The binder covers a stretch of holo-[acyl-carrier-protein] synthase where several helices, bearing both charged and nonpolar side chains, meet a proline-rich loop.

The target sequence is: MMPVHGDAIVPLRWSLATIIRTPSAPHAPRGMRCGELVRSLLLVMTIRTGTDLASVEDVVDAVTAHGERYLDRVFTLRERTDTGDDPERLAARFAGKEAVVKLLRPAPDQAIPLRDVAVVLDAGGAPTVELSGAAAALAESIGCGPIAVSLAHERGLAVATAVALSER

The starting design, a helical minibinder of 71 residues, is: SEIVEQMKEILEIIDKSPEYAKKLEKKIQDRWIESDDEEEEINIALWNFILFVRSDPDYRERAKEYLEKER

Computed backbone of the complex, before any changes:
Amino acid sequence: MMPVHGDAIVPLRWSLATIIRTPSAPHAPRGMRCGELVRSLLLVMTIRTGTDLASVEDVVDAVTAHGERYLDRVFTLRERTDTGDDPERLAARFAGKEAVVKLLRPAPDQAIPLRDVAVVLDAGGAPTVELSGAAAALAESIGCGPIAVSLAHERGLAVATAVALSER
Amino acid sequence: SEIVEQMKEILEIIDKSPEYAKKLEKKIQDRWIESDDEEEEINIALWNFILFVRSDPDYRERAKEYLEKER
Repeated sequence: MMPVHGDAIVPLRWSLATIIRTPSAPHAPRGMRCGELVRSLLLVMTIRTGTDLASVEDVVDAVTAHGERYLDRVFTLRERTDTGDDPERLAARFAGKEAVVKLLRPAPDQAIPLRDVAVVLDAGGAPTVELSGAAAALAESIGCGPIAVSLAHERGLAVATAVALSER
Repeated sequence: SEIVEQMKEILEIIDKSPEYAKKLEKKIQDRWIESDDEEEEINIALWNFILFVRSDPDYRERAKEYLEKER
């Protein structure tokens, strides 16, 4: 049982407060100096971060209590394949997912499933972030660019930091 | 609404007993994992809410202001 991604999970009332920004690739009009164009772009963008700690023991406990239902609800198939369901690596993914949710800052009644944030390995073995469903919709609404993530784990704890540029 | 009332209850619990925040998060996670599809969105939203309330003092203050407007 997988949640349907892309549905409008956010109540319309709260979503209407979000200003949809279409970033124009600025065409430099005749007479506009390059410095003025760069300055205008910087005034639109901000830096967003998120950081999270996750307990490896909490992941082990959740798997013990709920089995495959926990794994399937929290992690994507790709994440499970990338980690081999290793608890330390799963905890790092969990921390990464939560760090990204913190970076996006959903409204209080906005539901962002952790599966909508996938922390997956690229061809070189580095973690990357892929968004779907409600997470992707929220990221778009705030003009969030690509999200970078860094993971570590040691001594039963996992940590993740996420960083992105966004228009809001 | 029902989700707003549950959020108010979460805030009251955490205000009175901040050490309960992690236990409360675990209870909501367990409820979410075992819930039906119809209840899933509410439980995910509550889980997101607790994540922010326990870890972000600025969010906690904004949440209080938001919930006072939502009757």

Every structure and outcome here is computed rather than measured, so effects on binding are at best plausible estimates. Each round makes one substitution in the incumbent, the best design so far.

Binder I33, in helix 2, rests against target H66, R69 and Y70 and makes backbone hydrogen bonds to R69 and R73. What happens when I33V shortens it by one carbon?

Predicted binding is unchanged, and the incumbent stays. Valine reaches the same three target side chains and keeps the bond to R73, though the one to R69 is lost. A smaller branched residue apparently covers this patch adequately.

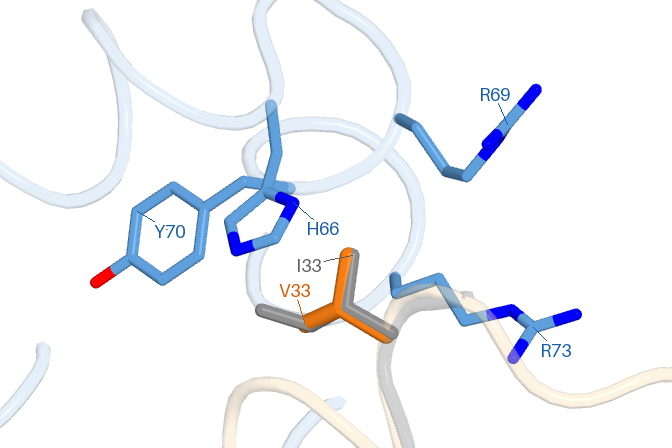
I33V is shown with the old side chain in gray, the new one in orange, and target H66, R69, Y70 and R73 in blue. Dashes in these pictures mark polar contacts in a single prediction; the text follows the consensus of the predictions, so the two can differ.

In binder helix 3, I44 lies across target loop residues A111, I112 and P113. How does the smaller, more polar side chain of I44T fare?

It is predicted to be tolerated, but is not adopted. Threonine touches target A111 and P113 while losing I112, and a few contacts shift elsewhere. Both residues branch at the beta carbon, which may preserve enough of the fit.

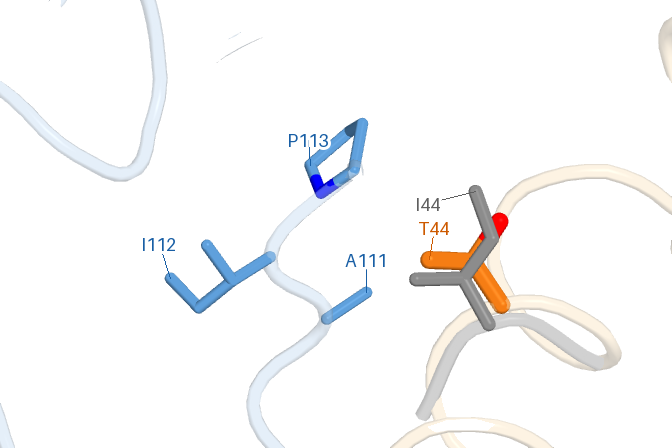
I44T appears beside target A111, I112 and P113.

Binder I33 uses its side chain against target H66, R69 and Y70, and its backbone to bond with R69 and R73. What does I33P do here?

The design ranks far lower, so isoleucine remains. Proline loses the contact with target Y70 and the bond to R73, while nearby binder S35 loses its backbone bond to target R69. Proline has no amide hydrogen and restricts backbone geometry, so it probably distorts a segment that valine leaves largely intact.

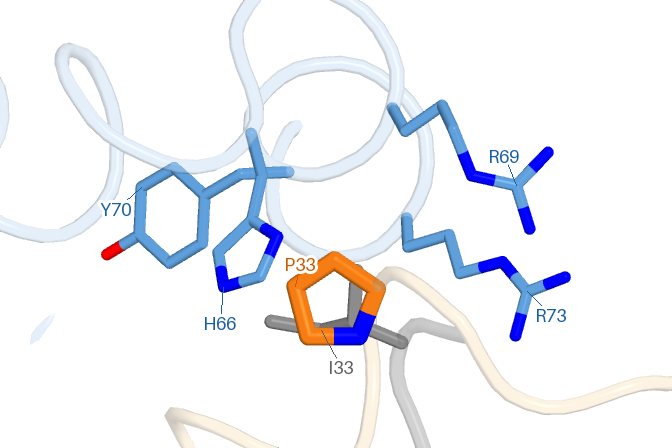
I33P is drawn with target H66, R69, Y70 and R73.

Binder Y66, in helix 4, leans on target P108. What follows when Y66L exchanges its aromatic ring for an aliphatic side chain?

The substitution is expected to reduce affinity and is dropped. Leucine makes no lasting contact with the target. Aromatic faces pair well with proline rings, and leucine probably lacks the reach and flat surface to do the same.

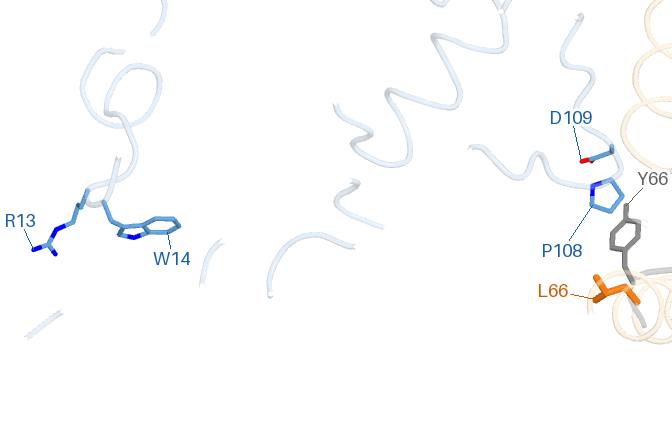
Y66L is shown near target R13, W14, P108 and D109.

Binder F52, in helix 3, meets target V101, K102, R105 and P106, where a helix gives way to the loop. How does F52I compare?

Predicted binding is greatly improved, and F52I enters the incumbent. Isoleucine gives up target V101 but retains the other three contacts. Binder N48 now touches target P106, and binder Y59 settles against target R105 and hydrogen bonds to the backbone of P106, although binder K22 loses its salt bridge with target D58. The smaller side chain may let its neighbours close in on the loop, so the benefit seems to be indirect.

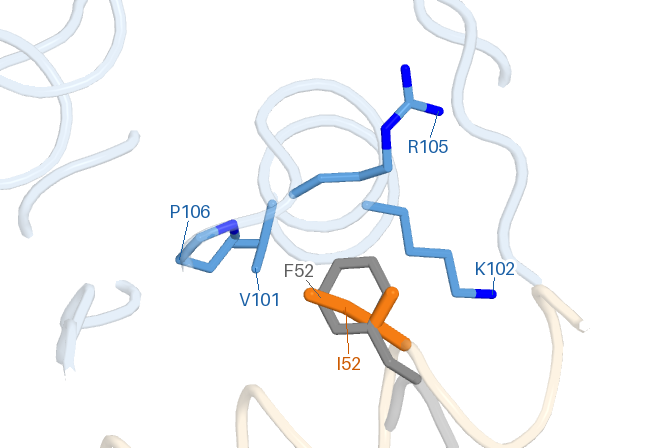
F52I sits among target V101, K102, R105 and P106.

Binder E12, in helix 1, has no persistent contact with the target. Does removing its charge through E12Q matter?

The design ranks about level with the incumbent, which is retained. Glutamine finds no target partner either, as is reasonable for a position away from the interface.

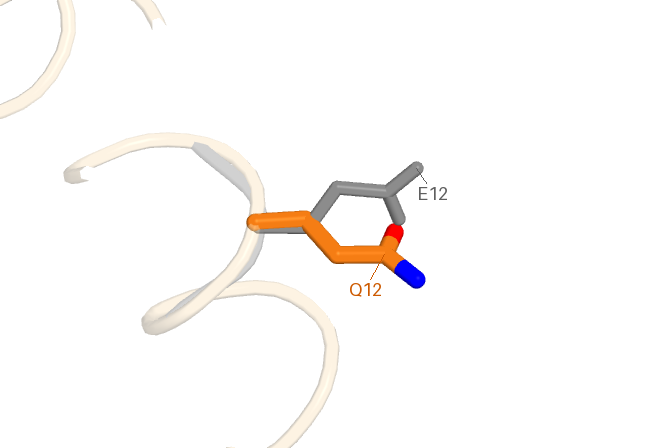
E12Q is shown with no target residue close enough to draw.

Binder D37, in helix 3, forms a salt bridge with target R73 in the starting design but only grazes it in the incumbent. What is the effect of D37T?

Predicted binding is essentially unchanged, and aspartate stays. Threonine has no stable target contact, which suggests that the already marginal charge pairing contributes little.

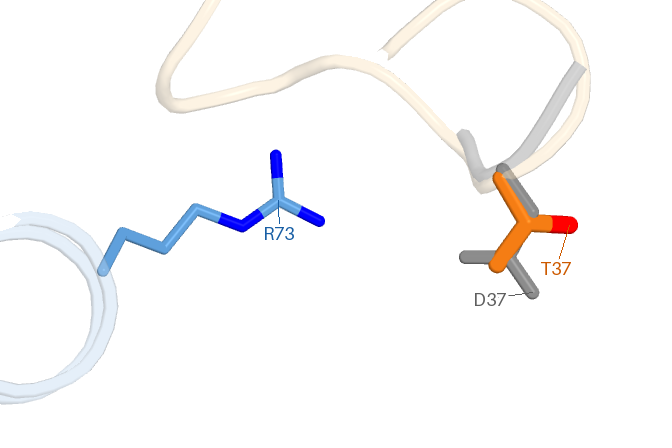
D37T appears next to target R73.

The large ring of binder W47, in helix 3, lies against target F94 and L114. How does the design respond to W47I?

The substitution is predicted to be tolerated, though it is not carried forward. Isoleucine loses both contacts. Elsewhere, binder K26 reaches target D58, and binder R54 forms a salt bridge with target D52 while approaching the similarly charged target K102. Either the tryptophan packing is worth little, or these shifts make up for it.

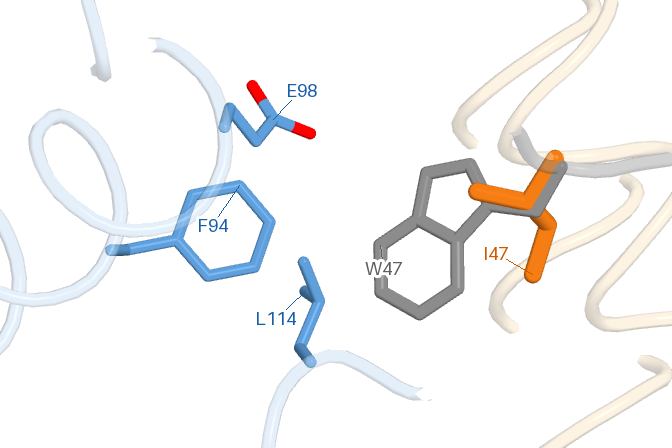
W47I is drawn with target F94, E98 and L114.

Binder Y59, in helix 4, lies along target R105 and hydrogen bonds to the backbone of P106. What comes of Y59Q?

It is predicted to impair binding, so tyrosine is kept. Glutamine only brushes target R105 and makes no bond to P106, and binder D56 loses its salt bridge with R105. Although glutamine can donate hydrogen bonds, the rigid ring probably does two jobs that it cannot, supporting the arginine and holding a donor at the right distance from the loop.

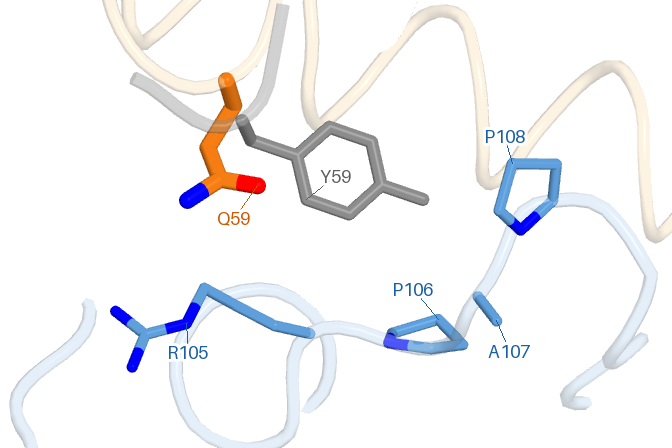
Y59Q is shown beside target R105, P106, A107 and P108.

With F52I in place, binder I44 still covers target A111, I112 and P113. How does I44T behave in this setting?

The design ranks about the same, and the incumbent stands. This time threonine holds all three contacts, so the full bulk of isoleucine appears unnecessary against this part of the loop.

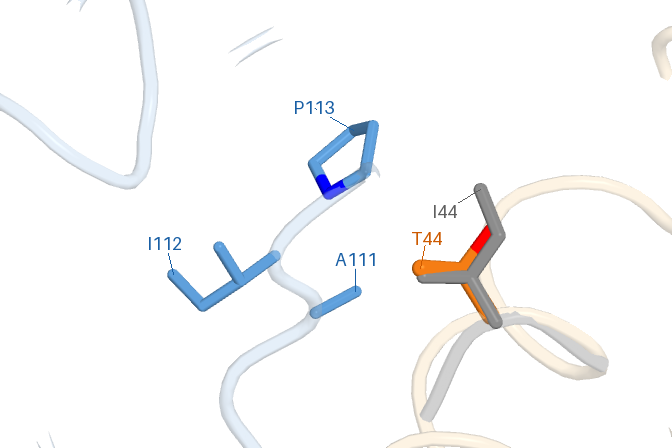
I44T faces target A111, I112 and P113.

Binder E34, in helix 2, touches and hydrogen bonds to target H66 and forms a salt bridge with R69. What happens when E34D puts the same charge on a shorter arm?

No real change in affinity is expected, and glutamate remains. Aspartate keeps only the hydrogen bond to target H66, and binder D30 also stops packing against that histidine. The lost salt bridge may count for little because water competes for charged groups at a protein surface.

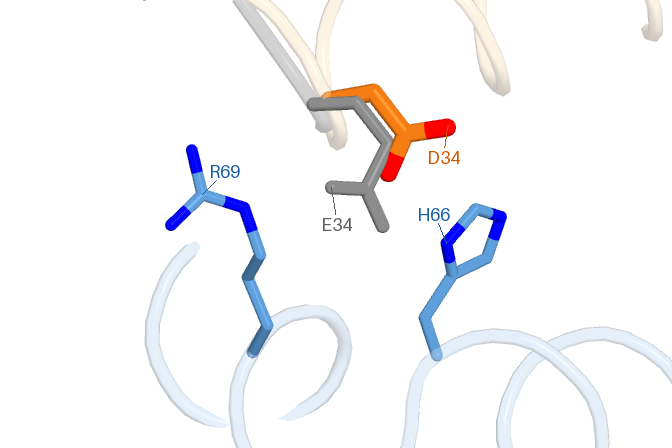
E34D is drawn beside target H66 and R69.

Binder Y66 has one target partner, P108. What does the larger ring system of Y66W bring?

It is predicted to be tolerated without offering an advantage, so tyrosine stays. Tryptophan keeps target P108 and also touches D109. Taken with the leucine result, this suggests that reaching the proline with an aromatic ring matters, while extra surface adds little.

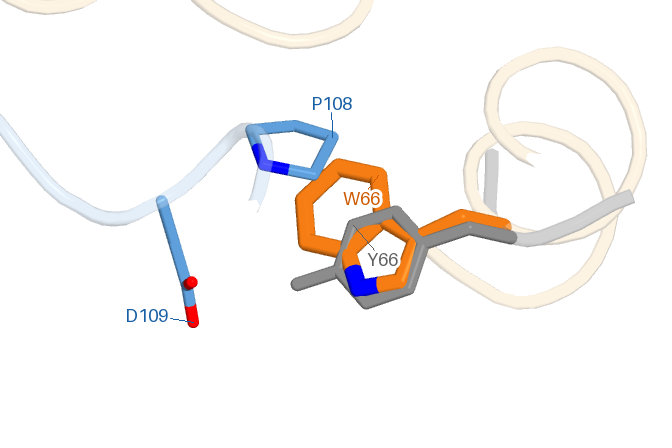
Y66W appears with target P108 and D109.

Binder S35, in the loop after helix 2, makes backbone hydrogen bonds to target R69 and R73. What follows when S35A removes its hydroxyl?

Predicted binding is unchanged, as is the incumbent. Alanine preserves both bonds, presumably because they depend on the path of the main chain and have no need of the hydroxyl.

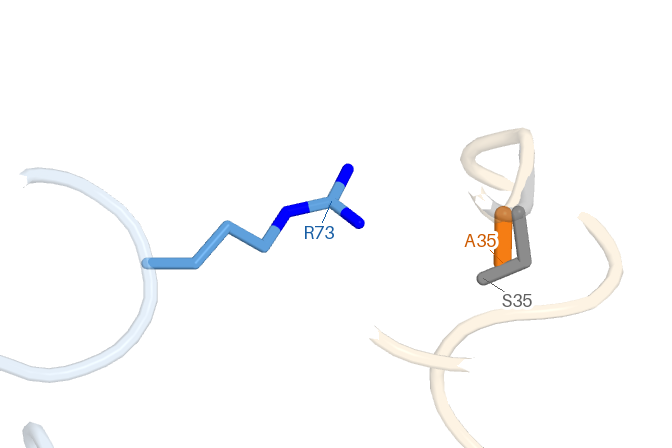
S35A is shown near target R73.

Binder W47 still makes nonpolar contacts with target F94 and L114. How does W47Y, which trades an indole for a phenol, fare?

This substitution is expected to enhance affinity, and it joins F52I in the incumbent. Tyrosine gives up both nonpolar contacts and hydrogen bonds to target E98 instead. Its hydroxyl is a good donor for a carboxylate, and it probably satisfies a charged group that neither tryptophan nor isoleucine engages.

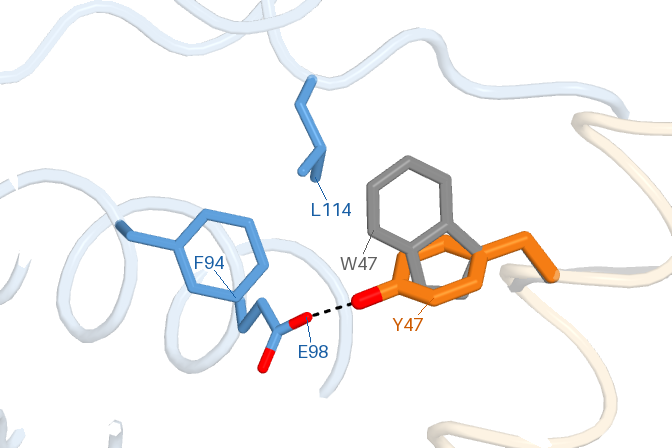
W47Y is drawn among target F94, E98 and L114.

Binder Y47 now hydrogen bonds to target E98. What is the result of Y47F, which keeps the ring without the hydroxyl?

It is predicted to be severely damaging, and tyrosine is retained. Phenylalanine touches target L114 but cannot bond to E98, and binder E40 stops packing against target R73. Since only the hydroxyl differs, its bond is the likely source of tyrosine's advantage. The contacts do not fully explain why the drop is so large, given that tryptophan and isoleucine also lack that bond.

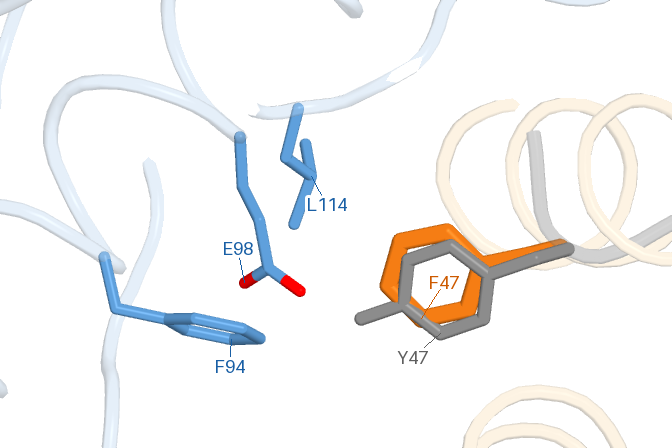
Y47F is shown with target F94, E98 and L114.

Binder I44 sits one helical turn from the new Y47 and continues to touch target A111, I112 and P113. What does I44T do alongside that tyrosine?

The design ranks on a par with the incumbent, so isoleucine stays. Threonine keeps all three contacts, while binder Y66 gains a hydrogen bond to target D109 and binder I33 loses its backbone bond to target R73. Similar outcomes in three backgrounds suggest that either beta-branched residue fits here.

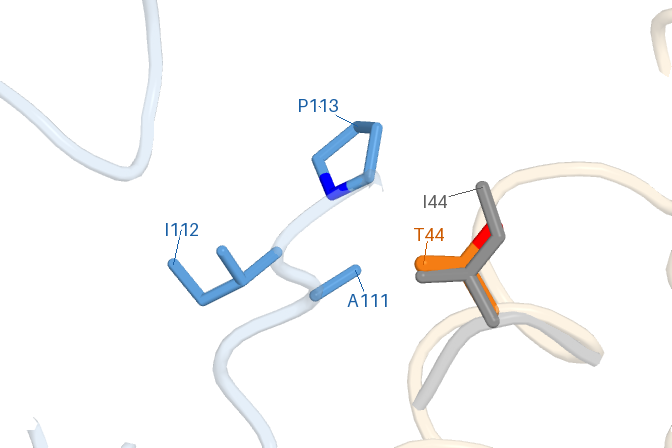
I44T lies against target A111, I112 and P113.

The best design overall carries W47Y+F52I. It ranks far higher than the starting design, and its interface is predicted with confidence.

Its sequence is: SEIVEQMKEILEIIDKSPEYAKKLEKKIQDRWIESDDEEEEINIALYNFILIVRSDPDYRERAKEYLEKER

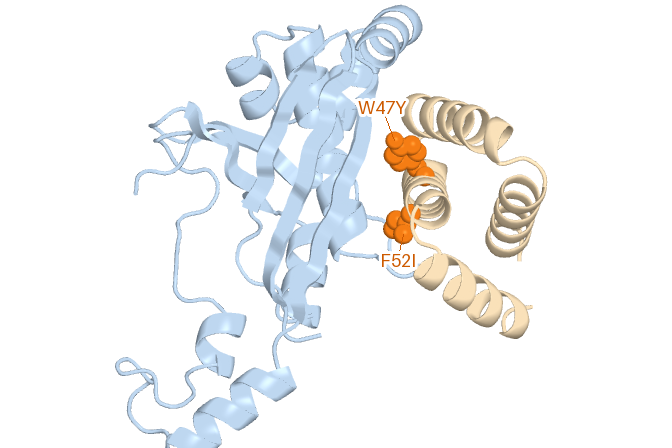
The whole complex shows the target in pale blue and the binder in pale orange, with the side chains of W47Y+F52I as orange spheres.

Against this target, the predictions favor a binder that fits closely around the loop from R105 to P113 and offers a hydrogen bond to target E98. On binder helix 3, that means tyrosine at 47 and the compact isoleucine in preference to phenylalanine at 52, with either isoleucine or threonine at 44. On binder helix 4, they favor tyrosine at 59, to engage target R105 and P106, and an aromatic ring at 66, to cover target P108.

At the target's helical patch of H66, R69, Y70 and R73, the predictions favor a branched nonpolar residue at binder position 33 and a backbone able to bond with the arginines. Binder positions 12, 34, 35 and 37 accept the modest substitutions tried. The choices to avoid in the binder are proline at 33 and phenylalanine at 47 above all, followed by glutamine at 59 and leucine at 66.